# Shaping a nanobody against PqqD

The target is bacterial coenzyme PQQ synthesis protein D (PqqD): MKLKDGLIYREEDSVIFDTEKGKLIELNESANEIIKRLNNKTKRQIIEELKCLYPDSLEEEIEKFFEEFISDARKEGIIYE

The starting binder is a nanobody of 117 residues: QVQLVESGGGLVQAGGSLRLSCAASGIIVSDSTMAWYRQDPGKQRALVARITTNGWMIYDDSVKGRFTISRDNAKNTVHLQMNSLKPEDTAVYYCNAYDDDTDEDYWGQGTQVTVSS

Computed backbone of the complex, before any changes:
Amino acid sequence: MKLKDGLIYREEDSVIFDTEKGKLIELNESANEIIKRLNNKTKRQIIEELKCLYPDSLEEEIEKFFEEFISDARKEGIIYE
Amino acid sequence: QVQLVESGGGLVQAGGSLRLSCAASGIIVSDSTMAWYRQDPGKQRALVARITTNGWMIYDDSVKGRFTISRDNAKNTVHLQMNSLKPEDTAVYYCNAYDDDTDEDYWGQGTQVTVSS
């Protein structure tokens, strides 16, 4: 999975600037952890790392968060499929 | 039956602030994508701010750093805090709710915001 070209991602502020559409997207903490890994890692790798970051969460809950992230990312037009 | 009722609009001087509220019934705010749109005479409604079910906040560039969308799940209400208002912010503001399950948009009746120079 990959962020669309032309977006400016600022990890430290948890924001994405979409200069073509004139939008700013403020991400929550879990979405920021997924976004920072998207260009370099597979879905499986990202989920395994999230399990390490959120050890009190069930794997089913982490997978749900990931799928909700993908749904939002597609709707806002920030990822390639 | 879904109802969205906007309030908090009015007349304000440039540089001032307003807080818009959208009270929802028949839909759960925390389970919906909520948004504020604006409409200028003769134009289509334009996104001002959106908050997704996961808490992502999307802003038009013209309002970044000045407006903040938020929700109060206990009151089933969405807010738009509008700071540093400019005459160009003058418009009718509409609350919007999108229900993923029914694929339907719901709209309020709108609240007028007028910023005098």

The site spans strand and helix surfaces of PqqD. Binder residues Met57, Tyr59 and Asp61, in and just beyond CDR2, pair backbone to backbone with target Glu26, Leu24 and Gly22. Binder Trp56 lies in a largely hydrophobic patch around target Phe69, while binder Arg50 and Asp100 form salt bridges with target Glu76 and Lys75, respectively.

Numbering runs sequentially along each chain, without an antibody scheme, and residues are the binder's unless assigned to the target. All structures and outcomes here are computed predictions, plausible but untested by experiment.

## Round 1: R50Q and T52R

True or false: with R50Q and T52R, the nanobody binds less well than the starting design? True, predicted binding is far weaker.

Arg50 had a salt bridge with target Glu76, and Thr52 only grazed target Asp72 and Glu76. The variant cannot be placed reliably. Losing the bridge or crowding position 52 could be responsible, and the starting design stays.

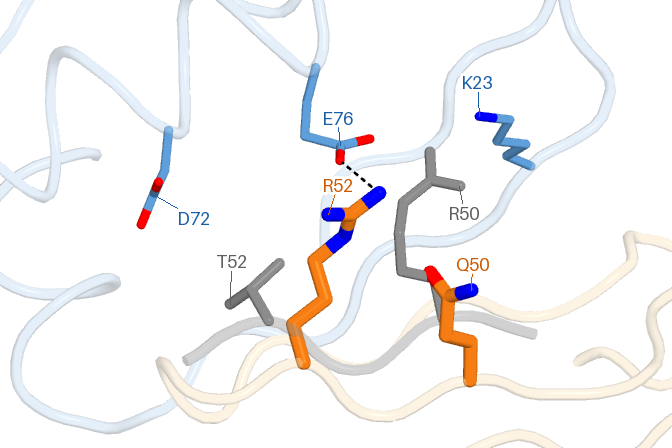
R50Q and T52R near target Lys23, Asp72 and Glu76, with old side chains gray, new ones orange and target residues blue. Dashes in these pictures mark polar contacts in a single prediction; the text counts only contacts that most of the models share.

## Round 2: D31K, N54M and W56I

How would you summarise the effect of D31K, N54M and W56I? Greatly enhanced predicted binding, and all three carry forward.

Asn54 hydrogen-bonded to target Asn28 and Asp72; Met54 instead lies against target Phe65, Glu68, Phe69 and Asp72. The smaller Ile56 gives up tryptophan's contacts with target Leu27 and Ala31 but keeps target Phe69, Asp72, Ala73 and Ile78. Elsewhere, Thr52 settles against target Glu76, Asp60 gains a salt bridge with target Lys23, and Arg50 no longer sits near that lysine's like charge.

Aliphatic side chains plausibly suit this aromatic patch. Position 31 makes no lasting contact before or after, but no substitution can be credited alone.

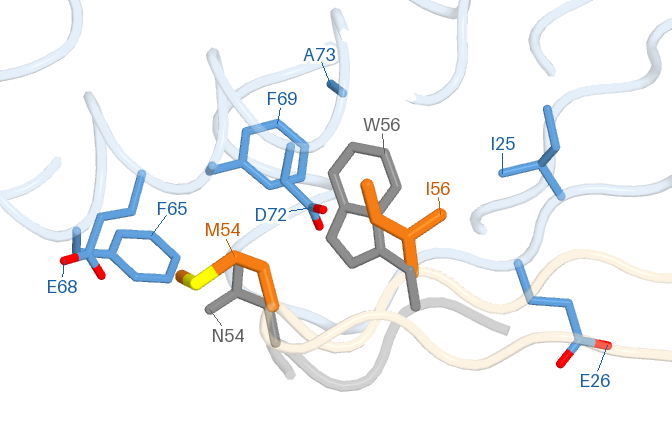
N54M and W56I beside target Phe65, Glu68, Phe69, Asp72 and Ala73.

## Round 3: T52V and I58T

A colleague thinks T52V and I58T weaken binding relative to the best design so far; do you agree? The prediction sides with the colleague.

Val52 keeps threonine's packing but lacks the hydroxyl that bonded to target Asp72. Thr58 still touches target Lys23 and Ile25 and exchanges packing against target Glu76 for a hydrogen bond. Neither this nor a new backbone bond from Gly55 to target Asn28 appears to compensate.

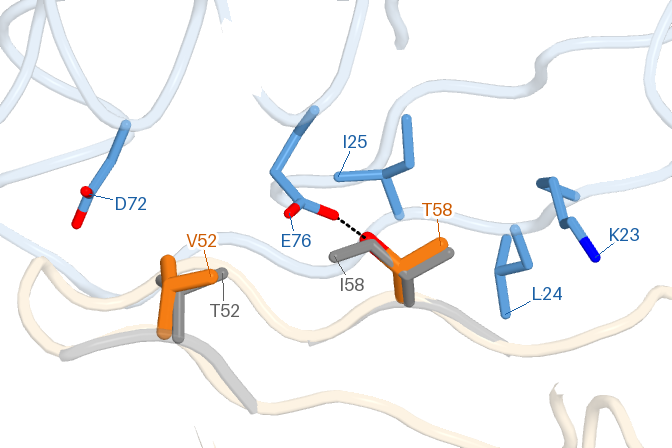
T52V and I58T with target Lys23, Ile25, Asp72 and Glu76.

## Round 4: R50N, G55D and Y59L

True or false: R50N, G55D and Y59L loosen the nanobody's hold? True, and by a large predicted margin.

Asn50 scarcely reaches target Glu76, so the salt bridge goes. Leu59 keeps the backbone bond to target Leu24 but loses tyrosine's packing there, and Ile56 slips off target Asp72. Asp55, like glycine, only brushes the target. The lost bridge and packing are the likelier causes.

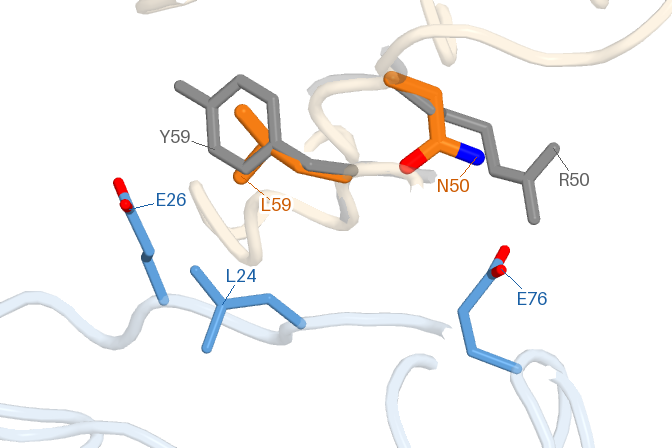
R50N and Y59L with target Leu24, Glu26 and Glu76.

## Round 5: T53S and Y59E

What, in brief, do T53S and Y59E do to binding? They sharply reduce it in the model.

Thr53 hardly met target Asp72, whereas Tyr59 rested on target Leu24 and Glu26. No dependable complex emerges, so we can only infer that replacing the ring with an acid next to target Glu26 is unfavorable.

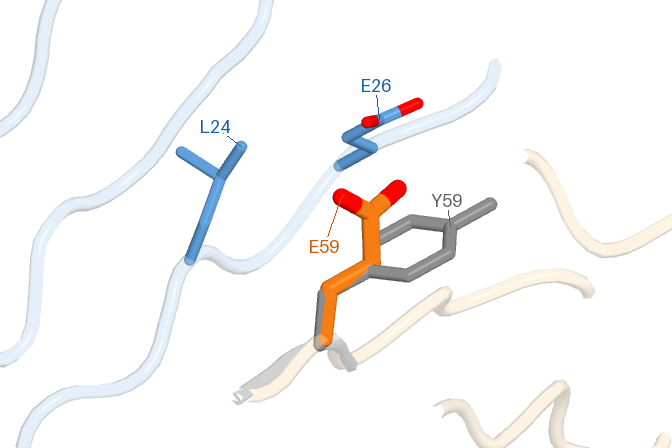
Y59E beside target Leu24 and Glu26.

## Round 6: R50P and Y59D

Would you back a colleague who expects poorer binding from R50P and Y59D? Yes, computed binding is far poorer.

The variant has no trustworthy placement. Proline cannot reproduce arginine's salt bridge with target Glu76 and may distort the backbone, while aspartate would put negative charge where tyrosine lay against target Glu26.

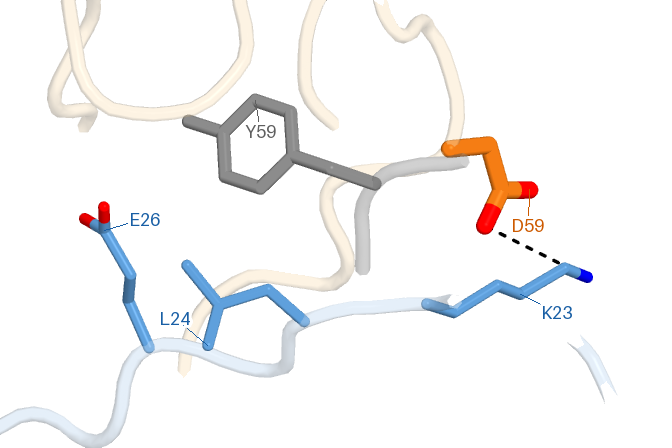
Y59D near target Lys23, Leu24 and Glu26.

## Round 7: R50H and D100E

True or false: with R50H and D100E, binding falls short of the best design so far? True, it is predicted to be weaker.

His50 touches and hydrogen-bonds to target Glu76, probably a poor exchange for a salt bridge. Asp100 only skims target Lys75 in the best design so far; the longer Glu100 forms a salt bridge with it, but also approaches the like charge of target Asp72.

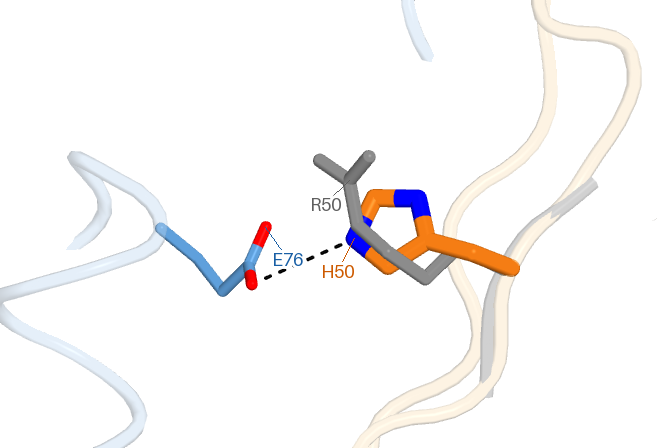
R50H beside target Glu76.

## Round 8: G55R and D100E

How would you sum up G55R with D100E? Predicted binding is about the same, and neither is kept.

Arg55, like glycine, stays at the fringe of target Glu26 and Asn28. Glu100 again gains attraction to target Lys75 alongside repulsion from target Asp72, which may cancel. This suggests that R50H was the costly substitution in round 7.

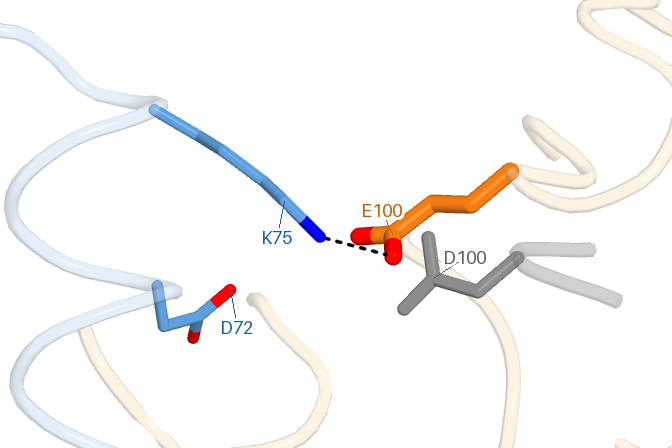
D100E with target Asp72 and Lys75.

## Round 9: I58M and D100Y

Is it true, as a colleague suspects, that I58M and D100Y impair binding? Yes, severely, according to the model.

Ile58 fitted against target Lys23, Ile25 and Glu76, while Asp100 made little contact. Flexible methionine may fill that space less well, but with no credible arrangement for the variant, the bulky Tyr100 cannot be ruled out.

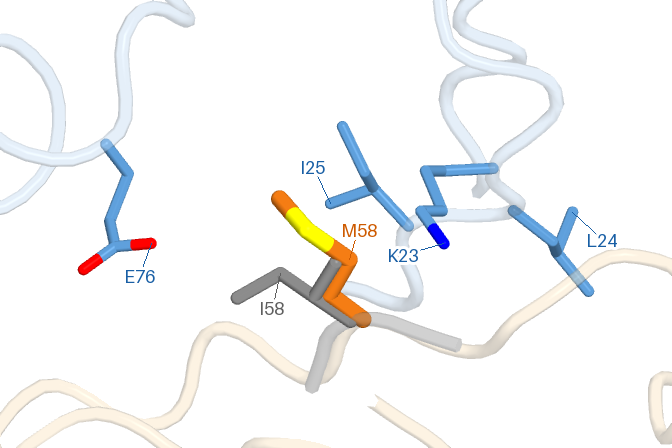
I58M among target Lys23, Leu24, Ile25 and Glu76.

## Round 10: T52V and T53I

True or false: T52V and T53I cost the nanobody affinity? True, its expected affinity drops.

Ile53 remains as marginal to target Asp72 as threonine was. Val52 again keeps its packing and loses the hydrogen bond to that aspartate, while Gly55 again bonds to the backbone of target Asn28. Valine is nearly threonine's shape, so the repeated decline hints that the hydroxyl matters.

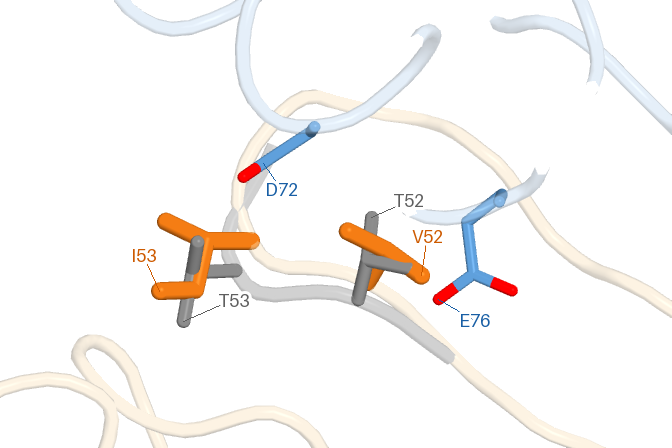
T52V and T53I near target Asp72 and Glu76.

## Round 11: T53P and M57R

What is the consequence of T53P and M57R for binding? It is predicted to strengthen, and this becomes the best design so far.

Met57 rested against target Glu26; Arg57 preserves the backbone bond and forms a salt bridge with that acid. Pro53, like threonine, has little contact with target Asp72, though it might stiffen the loop. Charge pairing is the visible explanation, but either substitution could contribute.

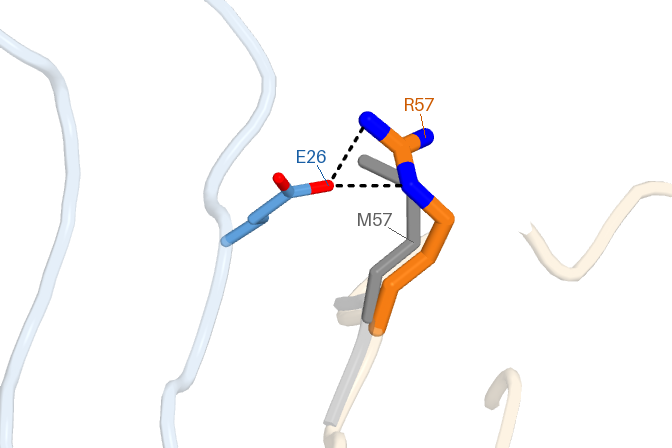
M57R beside target Glu26.

## Round 12: Y59F and D100P

A colleague believes Y59F and D100P give a poorer binder; what is your opinion? The model finds binding comparable, and the pair is not adopted.

Phe59 retains the backbone bond to target Leu24 and packing against target Glu26, though not tyrosine's packing against that leucine. Pro100 gives up the salt bridge with target Lys75 that Asp100 makes in the best design so far. Both the tyrosine hydroxyl and this bridge seem dispensable.

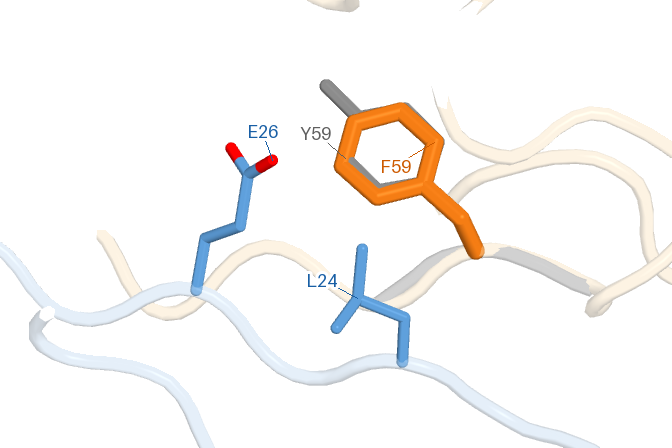
Y59F with target Leu24 and Glu26.

## Round 13: P53I, R57L and D100S

True or false: the nanobody binds less well with P53I, R57L and D100S? True, as modelled.

Leu57 keeps the backbone bond to target Glu26 but trades the salt bridge for packing, and Ser100 loses the bridge to target Lys75. Position 53 stays peripheral. Met54 gains a backbone hydrogen bond to target Asn28, while Ile56 leaves target Asp72. Replacing both residues introduced in round 11 plausibly explains the decline.

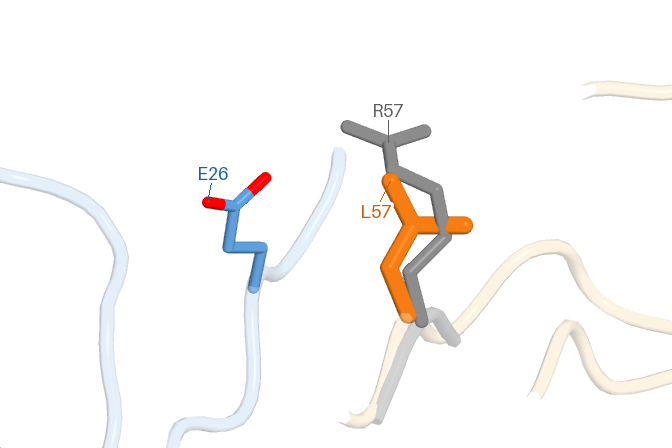
R57L beside target Glu26.

## Round 14: G55D and R57P

How would you describe binding after G55D and R57P? Greatly reduced, the prediction says.

Gly55 had little contact, but Arg57 held target Glu26 by both backbone and side chain. The variant finds no convincing position. Proline lacks both a charge and a backbone amide hydrogen, so it may disrupt the strand pairing.

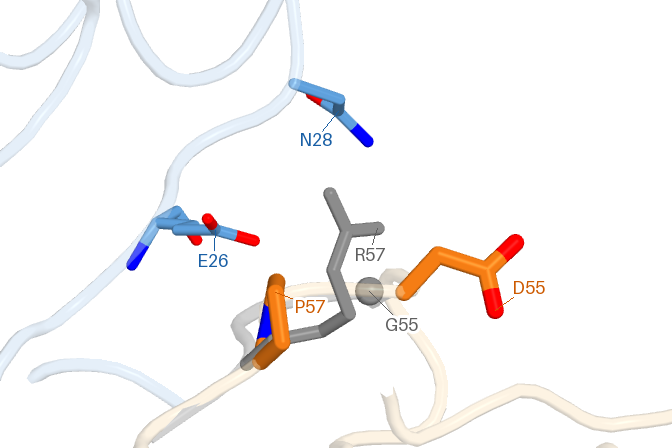
G55D and R57P laid onto the earlier design's pose, near target Glu26 and Asn28.

## Round 15: I58L and Y59F

Do I58L and Y59F weaken binding, as a colleague supposes? Yes, the computed binding is weaker.

Leu58 reaches target Lys23 and Ile25 but loses isoleucine's contact with target Glu76. Phe59 keeps tyrosine's contacts and was tolerated in round 12, so the altered branching at position 58 is the likelier cause.

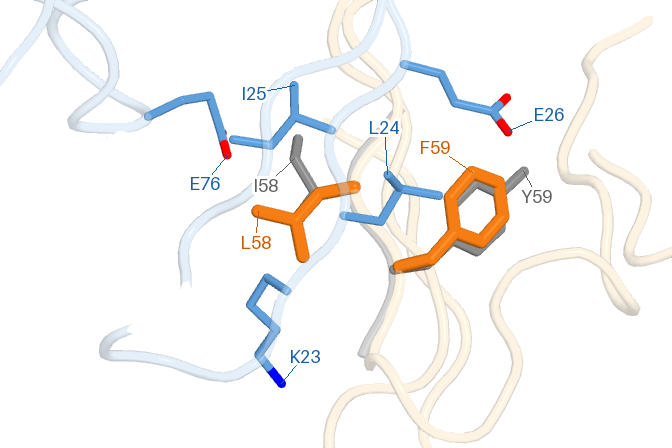
I58L and Y59F with target Lys23, Leu24, Ile25, Glu26 and Glu76.

## Round 16: R50Y and R57Q

True or false: R50Y and R57Q leave binding below that of the best design so far? True, far below in the prediction.

The arginines formed salt bridges with target Glu76 and Glu26, respectively. The new contacts cannot be read with confidence, but neutral replacements would presumably leave both acids without their charged partners.

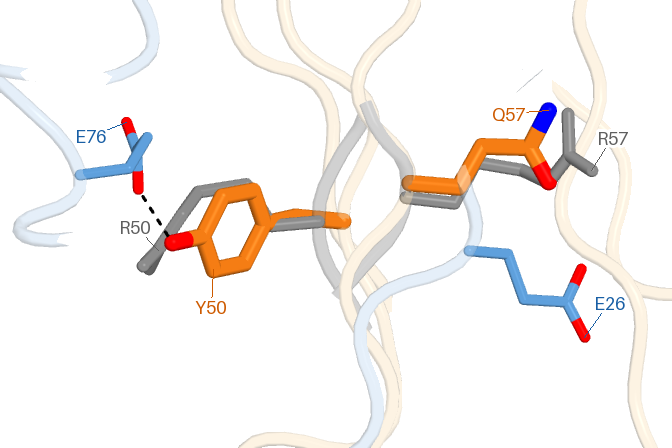
R50Y and R57Q near target Glu26 and Glu76.

## Round 17: T52V, R57N and Y59W

What is the net effect of T52V, R57N and Y59W? Reduced predicted binding.

Val52 loses the hydrogen bond to target Asp72, which also loses its bond with Met54 and its packing with Ile56. Asn57 retains only the backbone bond to target Glu26. Trp59 keeps tyrosine's contacts and adds a hydrogen bond to that glutamate, apparently too little to offset the losses.

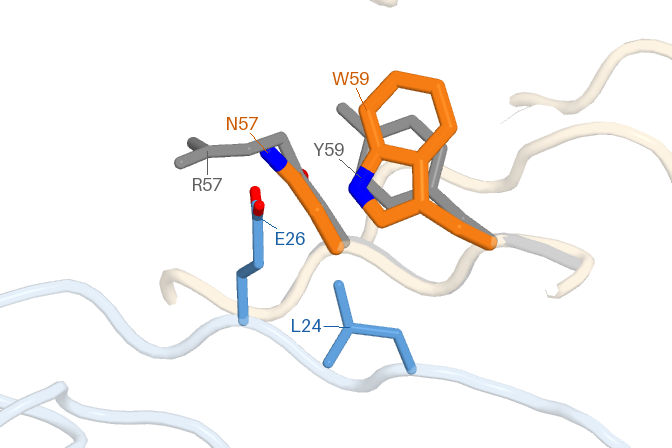
R57N and Y59W beside target Leu24 and Glu26.

## Round 18: G55D and Y98R

A colleague expects weaker binding from G55D and Y98R; would you agree? No, it is predicted to be stronger, and both carry forward.

The contacts do not explain this. Asp55 only grazes target Glu26 and Asn28, little more than glycine did, and neither residue at position 98 makes lasting contact. Arg57 even loses its salt bridge, and Asp100 nears the like charge of target Asp72. The result does suggest that G55D was not the main problem in rounds 4 and 14.

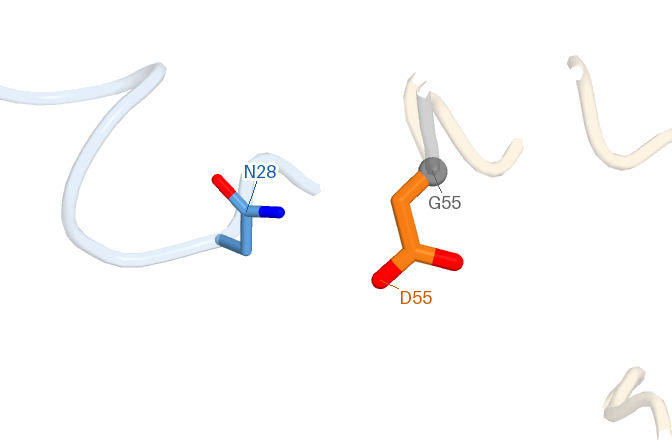
G55D near target Asn28.

## Round 19: T52I and R57I

True or false: with T52I and R57I, the nanobody no longer matches the best design so far? True, its modelled binding is far weaker.

Thr52 hydrogen-bonded to target Asp72, and Arg57 paired with the backbone of target Glu26. The variant's placement is uncertain, but added bulk and a missing hydroxyl at position 52 could hurt, as could a greasy side chain at 57.

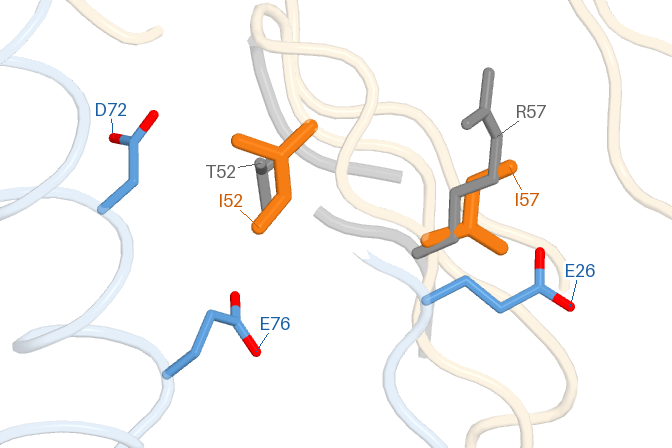
T52I and R57I with target Glu26, Asp72 and Glu76.

## The resulting design

The overall best comes from round 18 and is predicted to bind far better than the start, with a confidently modelled interface. It carries D31K, T53P, N54M, G55D, W56I, M57R and Y98R.

Its sequence is: QVQLVESGGGLVQAGGSLRLSCAASGIIVSKSTMAWYRQDPGKQRALVARITPMDIRIYDDSVKGRFTISRDNAKNTVHLQMNSLKPEDTAVYYCNARDDDTDEDYWGQGTQVTVSS

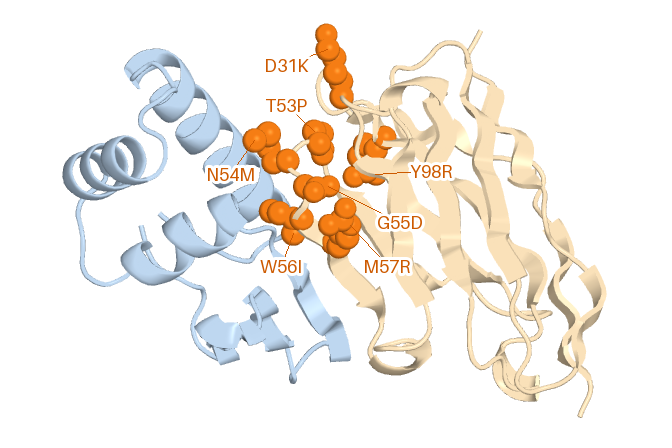
The whole final complex, with the target pale blue, the binder pale orange and side chains that differ from the start as orange spheres.

## What PqqD wants from a binder

The predictions favor an interface carried by CDR2 and the framework just after it. Against the target's helical surface, they favor Arg50 for its salt bridge with target Glu76, Thr52 for its hydrogen bond to target Asp72, and hydrophobic Met54 and Ile56 around target Phe69.

Along the target strand, they favor backbone pairing through positions 57, 59 and 61, isoleucine at 58, an aromatic ring at 59, and Asp60 opposite target Lys23. Arginine suits position 57 in company with Pro53, although its salt bridge does not persist. Positions 55 and 100 appear more permissive.

The substitutions to avoid are replacements of Arg50, Thr52 or Ile58, proline at 57, and acids at 59. Because substitutions always came in groups, each of these preferences remains an inference.